The target is the methicillin resistance regulatory protein MecI.

Target sequence: MKLTDAEEQLMEMIWDRDRVFMKDLIESYPDPKPATTTIATLLKRMQNKGFVGYELMGNSRQYFPLVKKSAYFSKQVKGLINNFFGSSAMQFASFFTKETDLSAKELEELKK

Starting antibody Fv, with each chain numbered sequentially: VH: EVTLKESGPALVKPTQTLTLTCTFSGFSLSTSFIGVGWIRQPPGKALEWLANISDTFENRYNPSLKNRLTISKDTSKNQVVLTMTNMDPVDTATYYCARVQPFGGMVWGQGTMVTVSS VL: DIQMTQSPSSLSASVGDRVTITCLASEDIGNNLAWYQQKPGKAPKLLIYAADKLESGVPSRFSGSGSGTDYTLTISSLQPEDFATYYCQQSLDSPHTFGGGTKVEIK

In silico complex, binder last:
Amino acid sequence: MKLTDAEEQLMEMIWDRDRVFMKDLIESYPDPKPATTTIATLLKRMQNKGFVGYELMGNSRQYFPLVKKSAYFSKQVKGLINNFFGSSAMQFASFFTKETDLSAKELEELKK
Amino acid sequence: EVTLKESGPALVKPTQTLTLTCTFSGFSLSTSFIGVGWIRQPPGKALEWLANISDTFENRYNPSLKNRLTISKDTSKNQVVLTMTNMDPVDTATYYCARVQPFGGMVWGQGTMVTVSS
Amino acid sequence: DIQMTQSPSSLSASVGDRVTITCLASEDIGNNLAWYQQKPGKAPKLLIYAADKLESGVPSRFSGSGSGTDYTLTISSLQPEDFATYYCQQSLDSPHTFGGGTKVEIK
């Protein structure tokens, strides 16, 4: 499953914190702060997609990622290779190394 | 007090590349999830989203204009640049930049009219 | 792509009337929706963000409602200065599409 733009923003906050409560997610946004219901709707969508889980801590849910950030973005890089480089990891590696000054070792880490 | 101002040529010939600069104040692109977007509006027609850029998010582009658009930023100068290749008379429009926030909403610049004709 | 279908495309109403404009998304956009007002020759002005949050400085006669795929902008008592074209925009996912617009004319 793929995250939408709005879901990816929220997922970045969850990946950054690893375990986080709703109020902490809301406080991470710039003003104007989102409503609890807006964030809850996104979290439910992300849970249904298998990206986020939670653990009950009293009356509050503590959210955490079910998919590692590296795993998610490795999938996105594979999609780019398929769509724009003819499924050639070597063509992508050449392009990416030139555009970002990454070594071949660093590029191999992104594939994981 | 957020302000944005678009600058660039008023007239472009077909096939040329358009470069537009957005200069803004009252916010910084170093703020997480705050971004700048570009929108255009042909005379008498509806608004069309073009691209968004931010500090924390990959650049996003309208796929109907794929491979024609490039968006870049210079955070220290409070500037964002849009480049659009292979201009055509149908690309004649007012081009706006805007501050983008989460969950919708844009604060718009005044816009700049770009005419594409020979 | 998420399509935004806005209706009606135009309407005429009297000062004091309650006006509603609807925006239908082709999929659930989770309240990632904004409403803009655009007067002729001017840039759009933000009215409503996050489907139902009133932007600072916008008169309280404007309100947004809806969820899922169906969203509504309401002007509770139309004023002469509300003559404009109104647009919705979704921000859930790229492309961040706009509705086709609703031109409001005052009789």

Every structure and binding outcome here is a computed prediction, not a measurement.

The first variant pairs heavy F103S with light S94R, and computed binding goes down sharply. In the parent sequence, heavy F103 in CDR-H3 rests against target Y29, P34, T38, I39 and L42, while light S94 in CDR-L3 hydrogen-bonds to target D5. Serine probably leaves the largely nonpolar patch uncovered, and arginine may crowd the aspartate. The variant has no reliable pose, however, and the two effects cannot be separated.

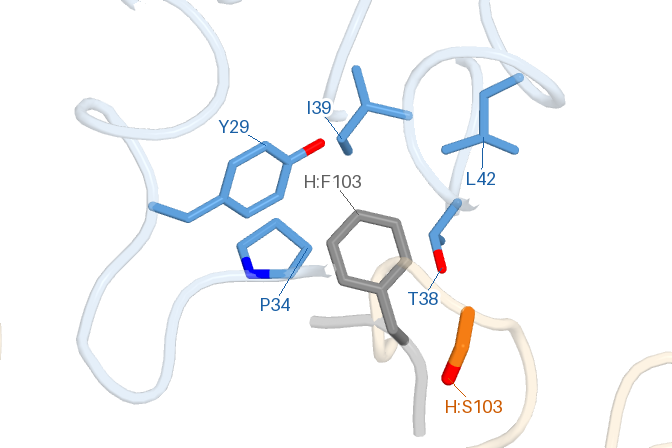
Heavy F103S beside target Y29, P34, T38, I39 and L42, with the old side chain gray, the new one orange and target residues blue. Each close-up shows one of several predicted models, with close polar atoms joined by dashes; the text counts only contacts that most of the models share.

Light L92S, in CDR-L3, is predicted to destabilize the complex severely. The leucine lies against target T4, and its backbone hydrogen-bonds to the backbone of target D5 and A6. Serine could in principle keep those bonds, yet no dependable pose emerges, suggesting that the larger side chain helps seat the loop.

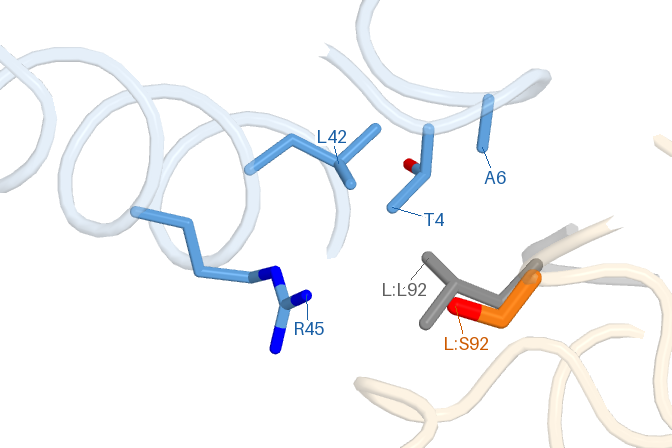
Light L92S with target T4, A6, L42 and R45.

Combining heavy P102Y with light G30Y is expected to reduce affinity greatly. The CDR-H3 proline contacts target Y29 and P30, while the CDR-L1 glycine only grazes target T41. Either tyrosine might be too bulky, but the model cannot place this variant well enough to say which.

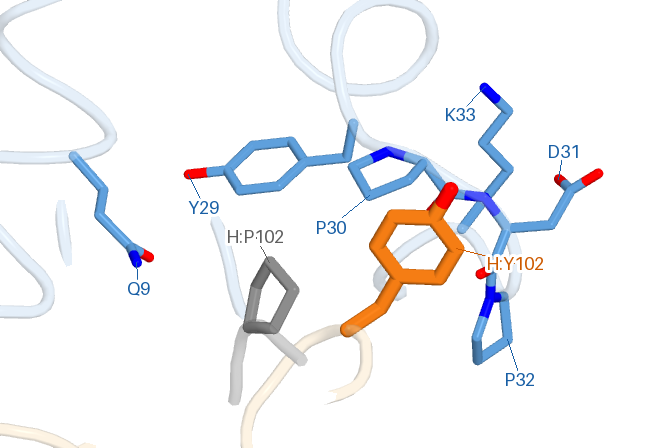
Heavy P102Y near target Q9 and the stretch from Y29 to K33.

For light S91R, the predicted effect is strongly negative. This CDR-L3 serine makes only glancing contact with target A6. Arginine might seem a good partner for nearby target D5, but no well-defined complex results, perhaps because the site lacks room for a long side chain.

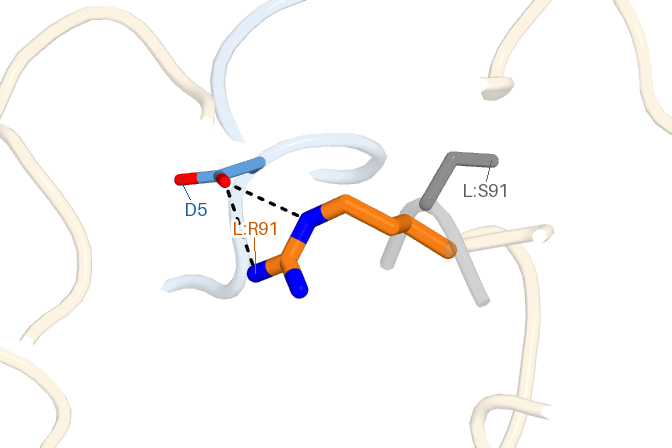
Light S91R and target D5.

With light H96Y, the modelled interface deteriorates markedly. The CDR-L3 histidine hydrogen-bonds to target D5, whereas the tyrosine variant cannot be placed with confidence. Tyrosine can also donate a hydrogen bond, but its hydroxyl lies farther from the backbone and may overshoot the aspartate.

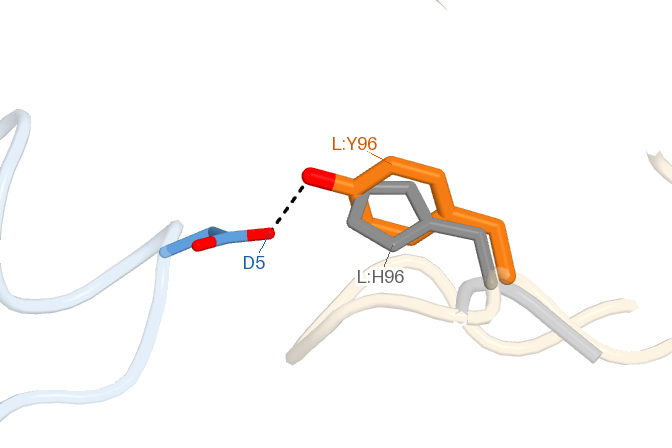
Light H96Y beside target D5.

Light D93N sends computed binding steeply down. In the parent sequence, this CDR-L3 aspartate touches target T4 and hydrogen-bonds to the backbone of target D5, despite lying near that residue's negative charge. Asparagine should relieve the repulsion with little change in shape, yet the pose becomes uncertain. The contacts do not explain this result.

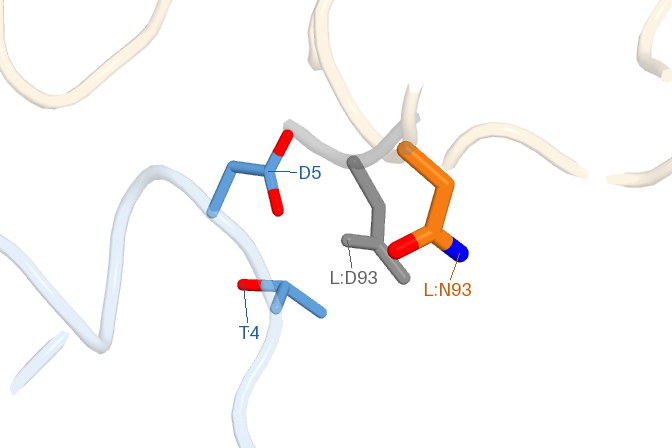
Light D93N with target T4 and D5.

Reversing the charge with light D93K is also expected to reduce affinity greatly. Lysine could attract target D5, but no reliable arrangement replaces the old contacts. Taken with the asparagine result, this suggests that the aspartate's particular hydrogen bonding matters more than the nearby like charge.

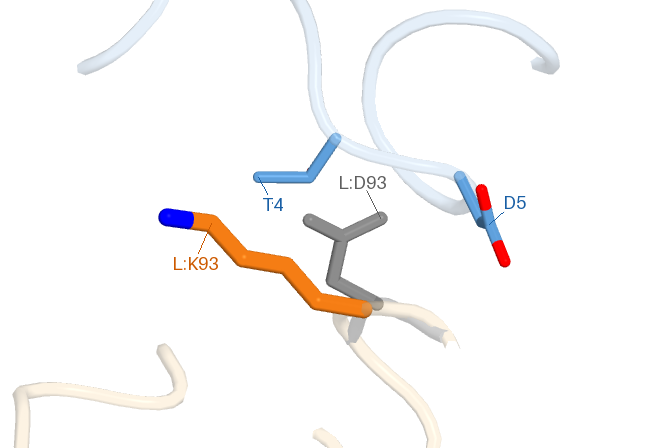
Light D93K with target T4 and D5.

For light D28W, in CDR-L1, the predicted effect is heavily negative. The aspartate's backbone hydrogen-bonds to target R45, and the tryptophan variant has no dependable pose. A bulky ring may displace that backbone, and it also gives up a negative charge that suits the neighbouring arginine.

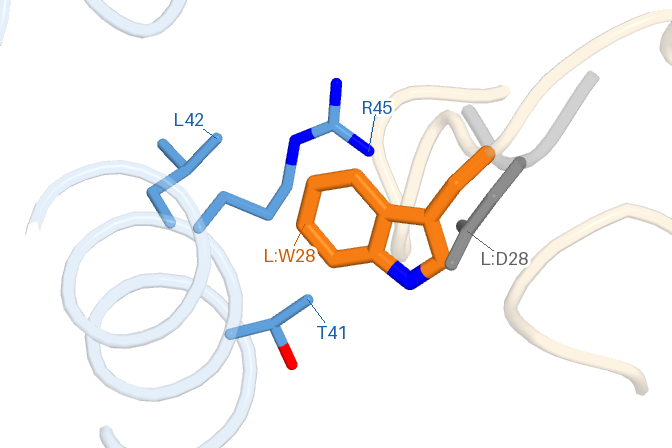
Light D28W near target T41, L42 and R45.

Heavy P102Y together with light D93V is predicted to destabilize the complex substantially. The edits replace the proline against target Y29 and P30 and remove the carboxylate that bonds to the backbone of target D5. Valine has no polar group to offer instead, although without a trustworthy pose or either edit alone, the loss cannot be apportioned.

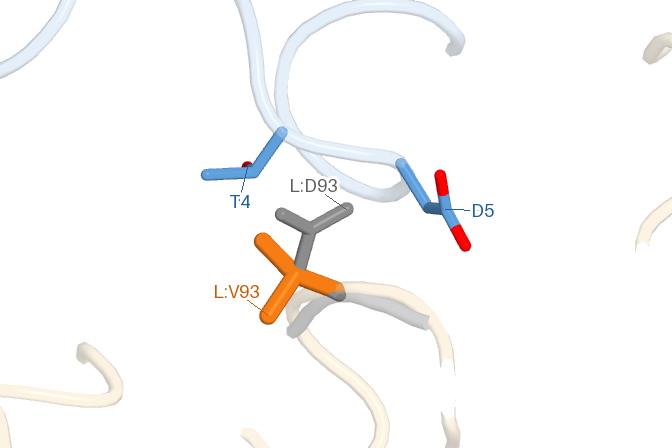
Light D93V beside target T4 and D5.

With heavy G104Y, the modelled interface improves greatly. The CDR-H3 glycine has no consistent target contact, whereas tyrosine lies against target P32. Aromatic rings pair well with proline rings, which plausibly explains the gain. Neighbouring contacts change too: heavy P102 leaves target P30, while heavy Q101 now touches it and hydrogen-bonds to the backbone of target D31. This variant becomes the parent sequence, with none of the earlier edits retained.

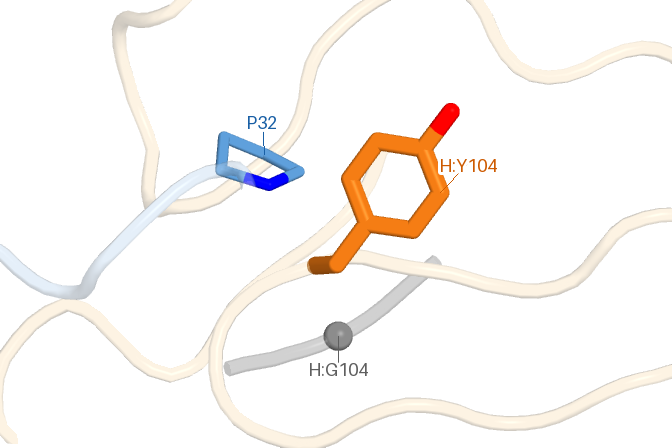
Heavy G104Y and target P32.

Light D28N paired with light Y49H is expected to reduce affinity sharply. In the new parent sequence, light D28 forms both a backbone hydrogen bond and a salt bridge with target R45, and asparagine keeps only the former. Light Y49, a framework residue, rests against target P32, whereas the smaller histidine makes no lasting contact. Either loss, or both, could account for the result.

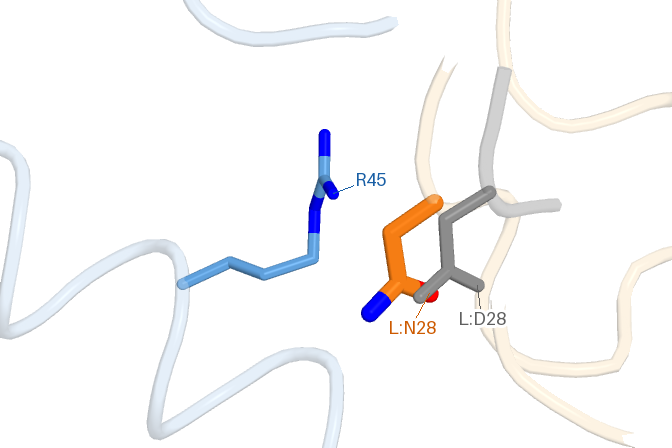
Light D28N beside target R45.

Heavy Q101H makes the modelled interface deteriorate severely. The CDR-H3 glutamine touches target P30 and bonds to the backbone of target D31, but the histidine variant cannot be placed reliably. A rigid ring probably cannot present a hydrogen-bond donor where the flexible amide does.

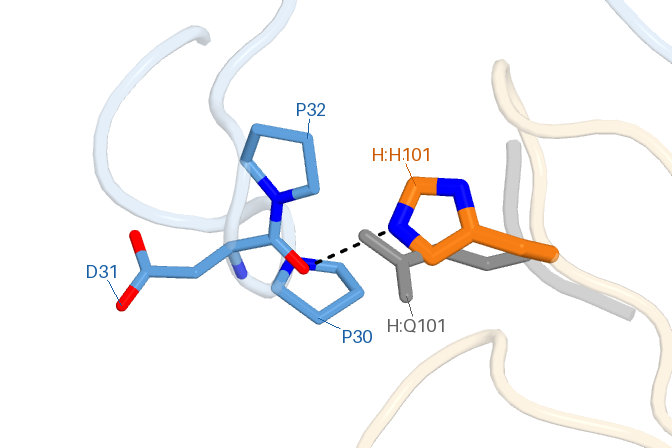
Heavy Q101H with target P30, D31 and P32.

When heavy Q101N is combined with light D28S, computed binding goes far down. Asparagine keeps the amide but is one carbon shorter, so it may fall short of target D31, and serine cannot form the salt bridge to target R45. The pose is uncertain, and neither edit can be singled out.

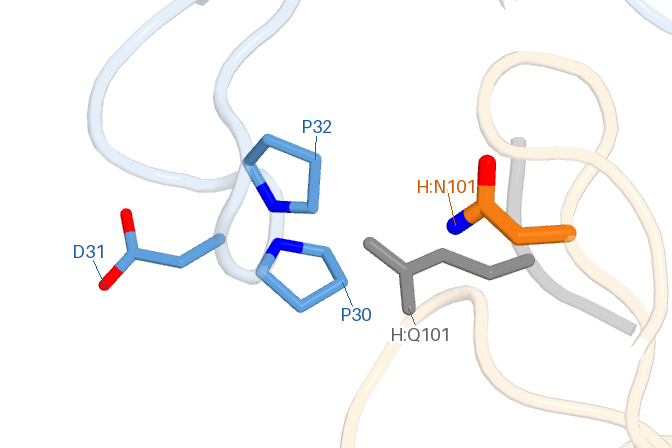
Heavy Q101N with target P30, D31 and P32.

Heavy F103L is predicted to destabilize the complex greatly. Leucine is still hydrophobic, yet no well-defined pose survives the exchange. The patch around target P34 and T38 appears to need the broad, flat surface of the phenylalanine ring.

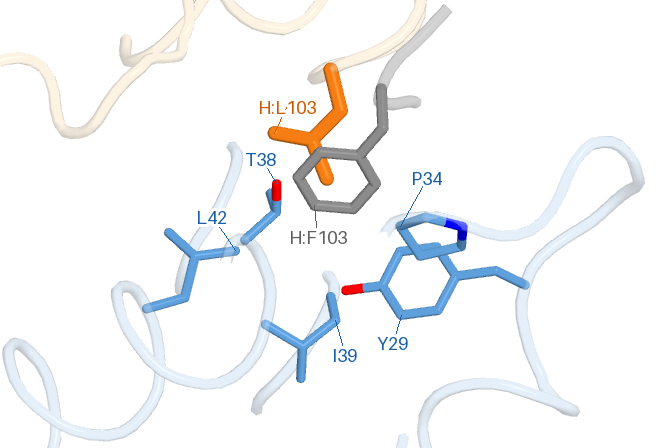
Heavy F103L beside target Y29, P34, T38, I39 and L42.

Light G30N is expected to enhance affinity. In the parent sequence, the glycine only brushes target T38 and R45. Asparagine settles against target T38 and T41 and hydrogen-bonds to the backbone of T38, so a compact amide seems well matched to this small polar surface. The edit joins heavy G104Y in the parent sequence.

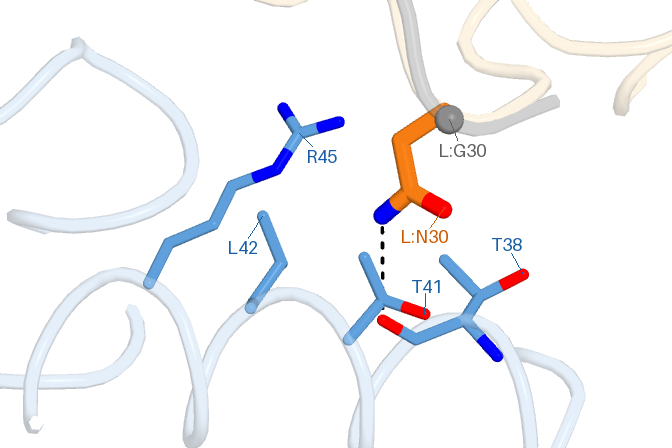
Light G30N with target T38, T41, L42 and R45.

For light S94P, the predicted effect is strongly negative. Serine hydrogen-bonds to target D5 through both its backbone and its side chain, while proline merely rests against it. Proline has neither a backbone NH nor a hydroxyl, which probably leaves the target's carboxylate short of partners.

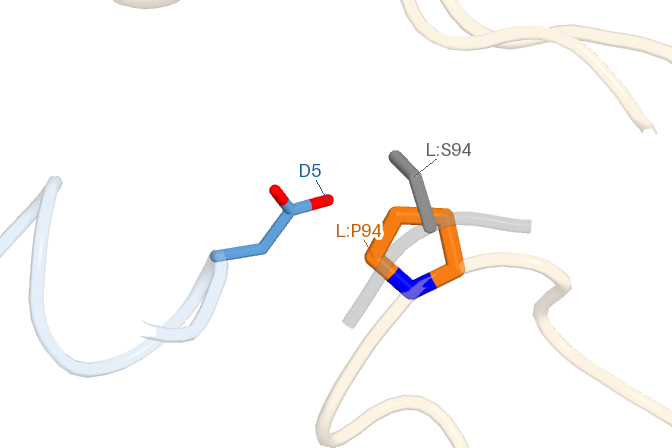
Light S94P and target D5.

With heavy P102L and light N32F together, computed binding goes up. Heavy P102 contacts target Q9 and Y29 in the parent sequence, and leucine contacts target D5 and Q9 instead. In CDR-L1, light N32 scarcely reaches target A6, whereas phenylalanine covers both A6 and L42. Heavy Y104 also gains contact with target P30 and hydrogen bonds to the backbone of P30 and P32, while heavy I34 and Q101 lose touch with target P30, and heavy F57 with target Q9. The added nonpolar packing and hydrogen bonds may outweigh those losses, but neither edit can be credited alone. Both are kept.

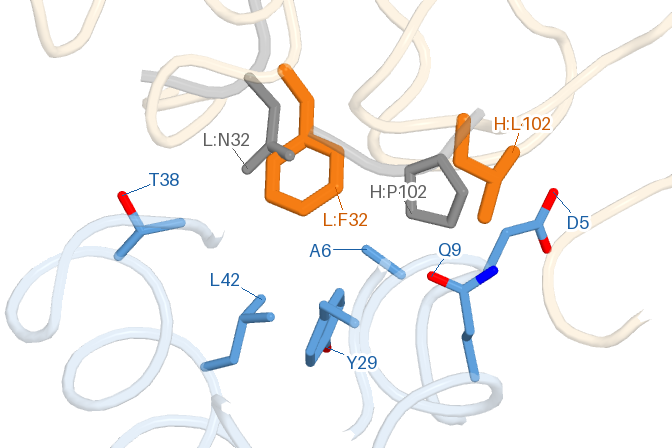
Heavy P102L and light N32F with target D5, A6, Q9, Y29, T38 and L42.

The best design overall carries heavy P102L and G104Y with light G30N and N32F, and it is predicted to bind far better than the starting antibody.

Final sequence: VH: EVTLKESGPALVKPTQTLTLTCTFSGFSLSTSFIGVGWIRQPPGKALEWLANISDTFENRYNPSLKNRLTISKDTSKNQVVLTMTNMDPVDTATYYCARVQLFYGMVWGQGTMVTVSS VL: DIQMTQSPSSLSASVGDRVTITCLASEDINNFLAWYQQKPGKAPKLLIYAADKLESGVPSRFSGSGSGTDYTLTISSLQPEDFATYYCQQSLDSPHTFGGGTKVEIK

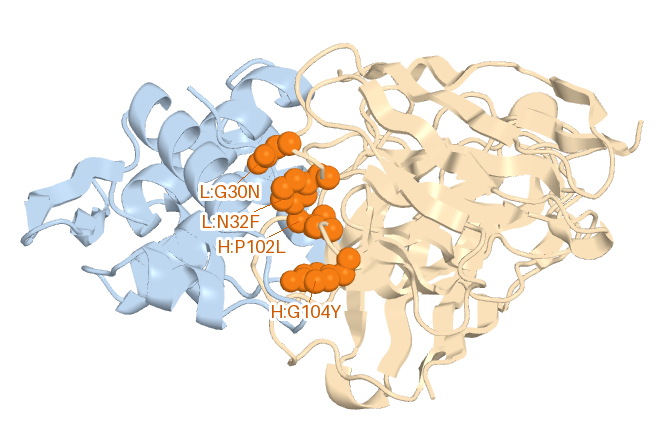
The whole final complex, with the target pale blue, the binder pale orange and the side chains that differ from the start as orange spheres.

The predictions favor a binder that surrounds target D5 with well-placed hydrogen bonds from CDR-L3. That means aspartate at light 93, serine at light 94 and histidine at light 96, supported by leucine at light 92 and a small residue at light 91. Heavy R60 adds salt bridges to target D5 and E8, and light D28 supplies another to target R45.

Elsewhere they largely favor aromatic rings: phenylalanine at heavy 103 against target P34 and T38, and tyrosine at heavy 104 against target P30 and P32, with light Y49 also on P32. A compact amide at light 30 suits target T38 and T41, glutamine is preferred to histidine at heavy 101, and leucine at heavy 102 and phenylalanine at light 32 are favored as a pair.

The edits to avoid are those that shrink heavy F103 or light L92, disturb the hydrogen bonds around target D5, or place long, positively charged side chains in CDR-L3 simply because an acid lies nearby. Every predicted gain includes a larger side chain at a position that previously made little or no contact with the target.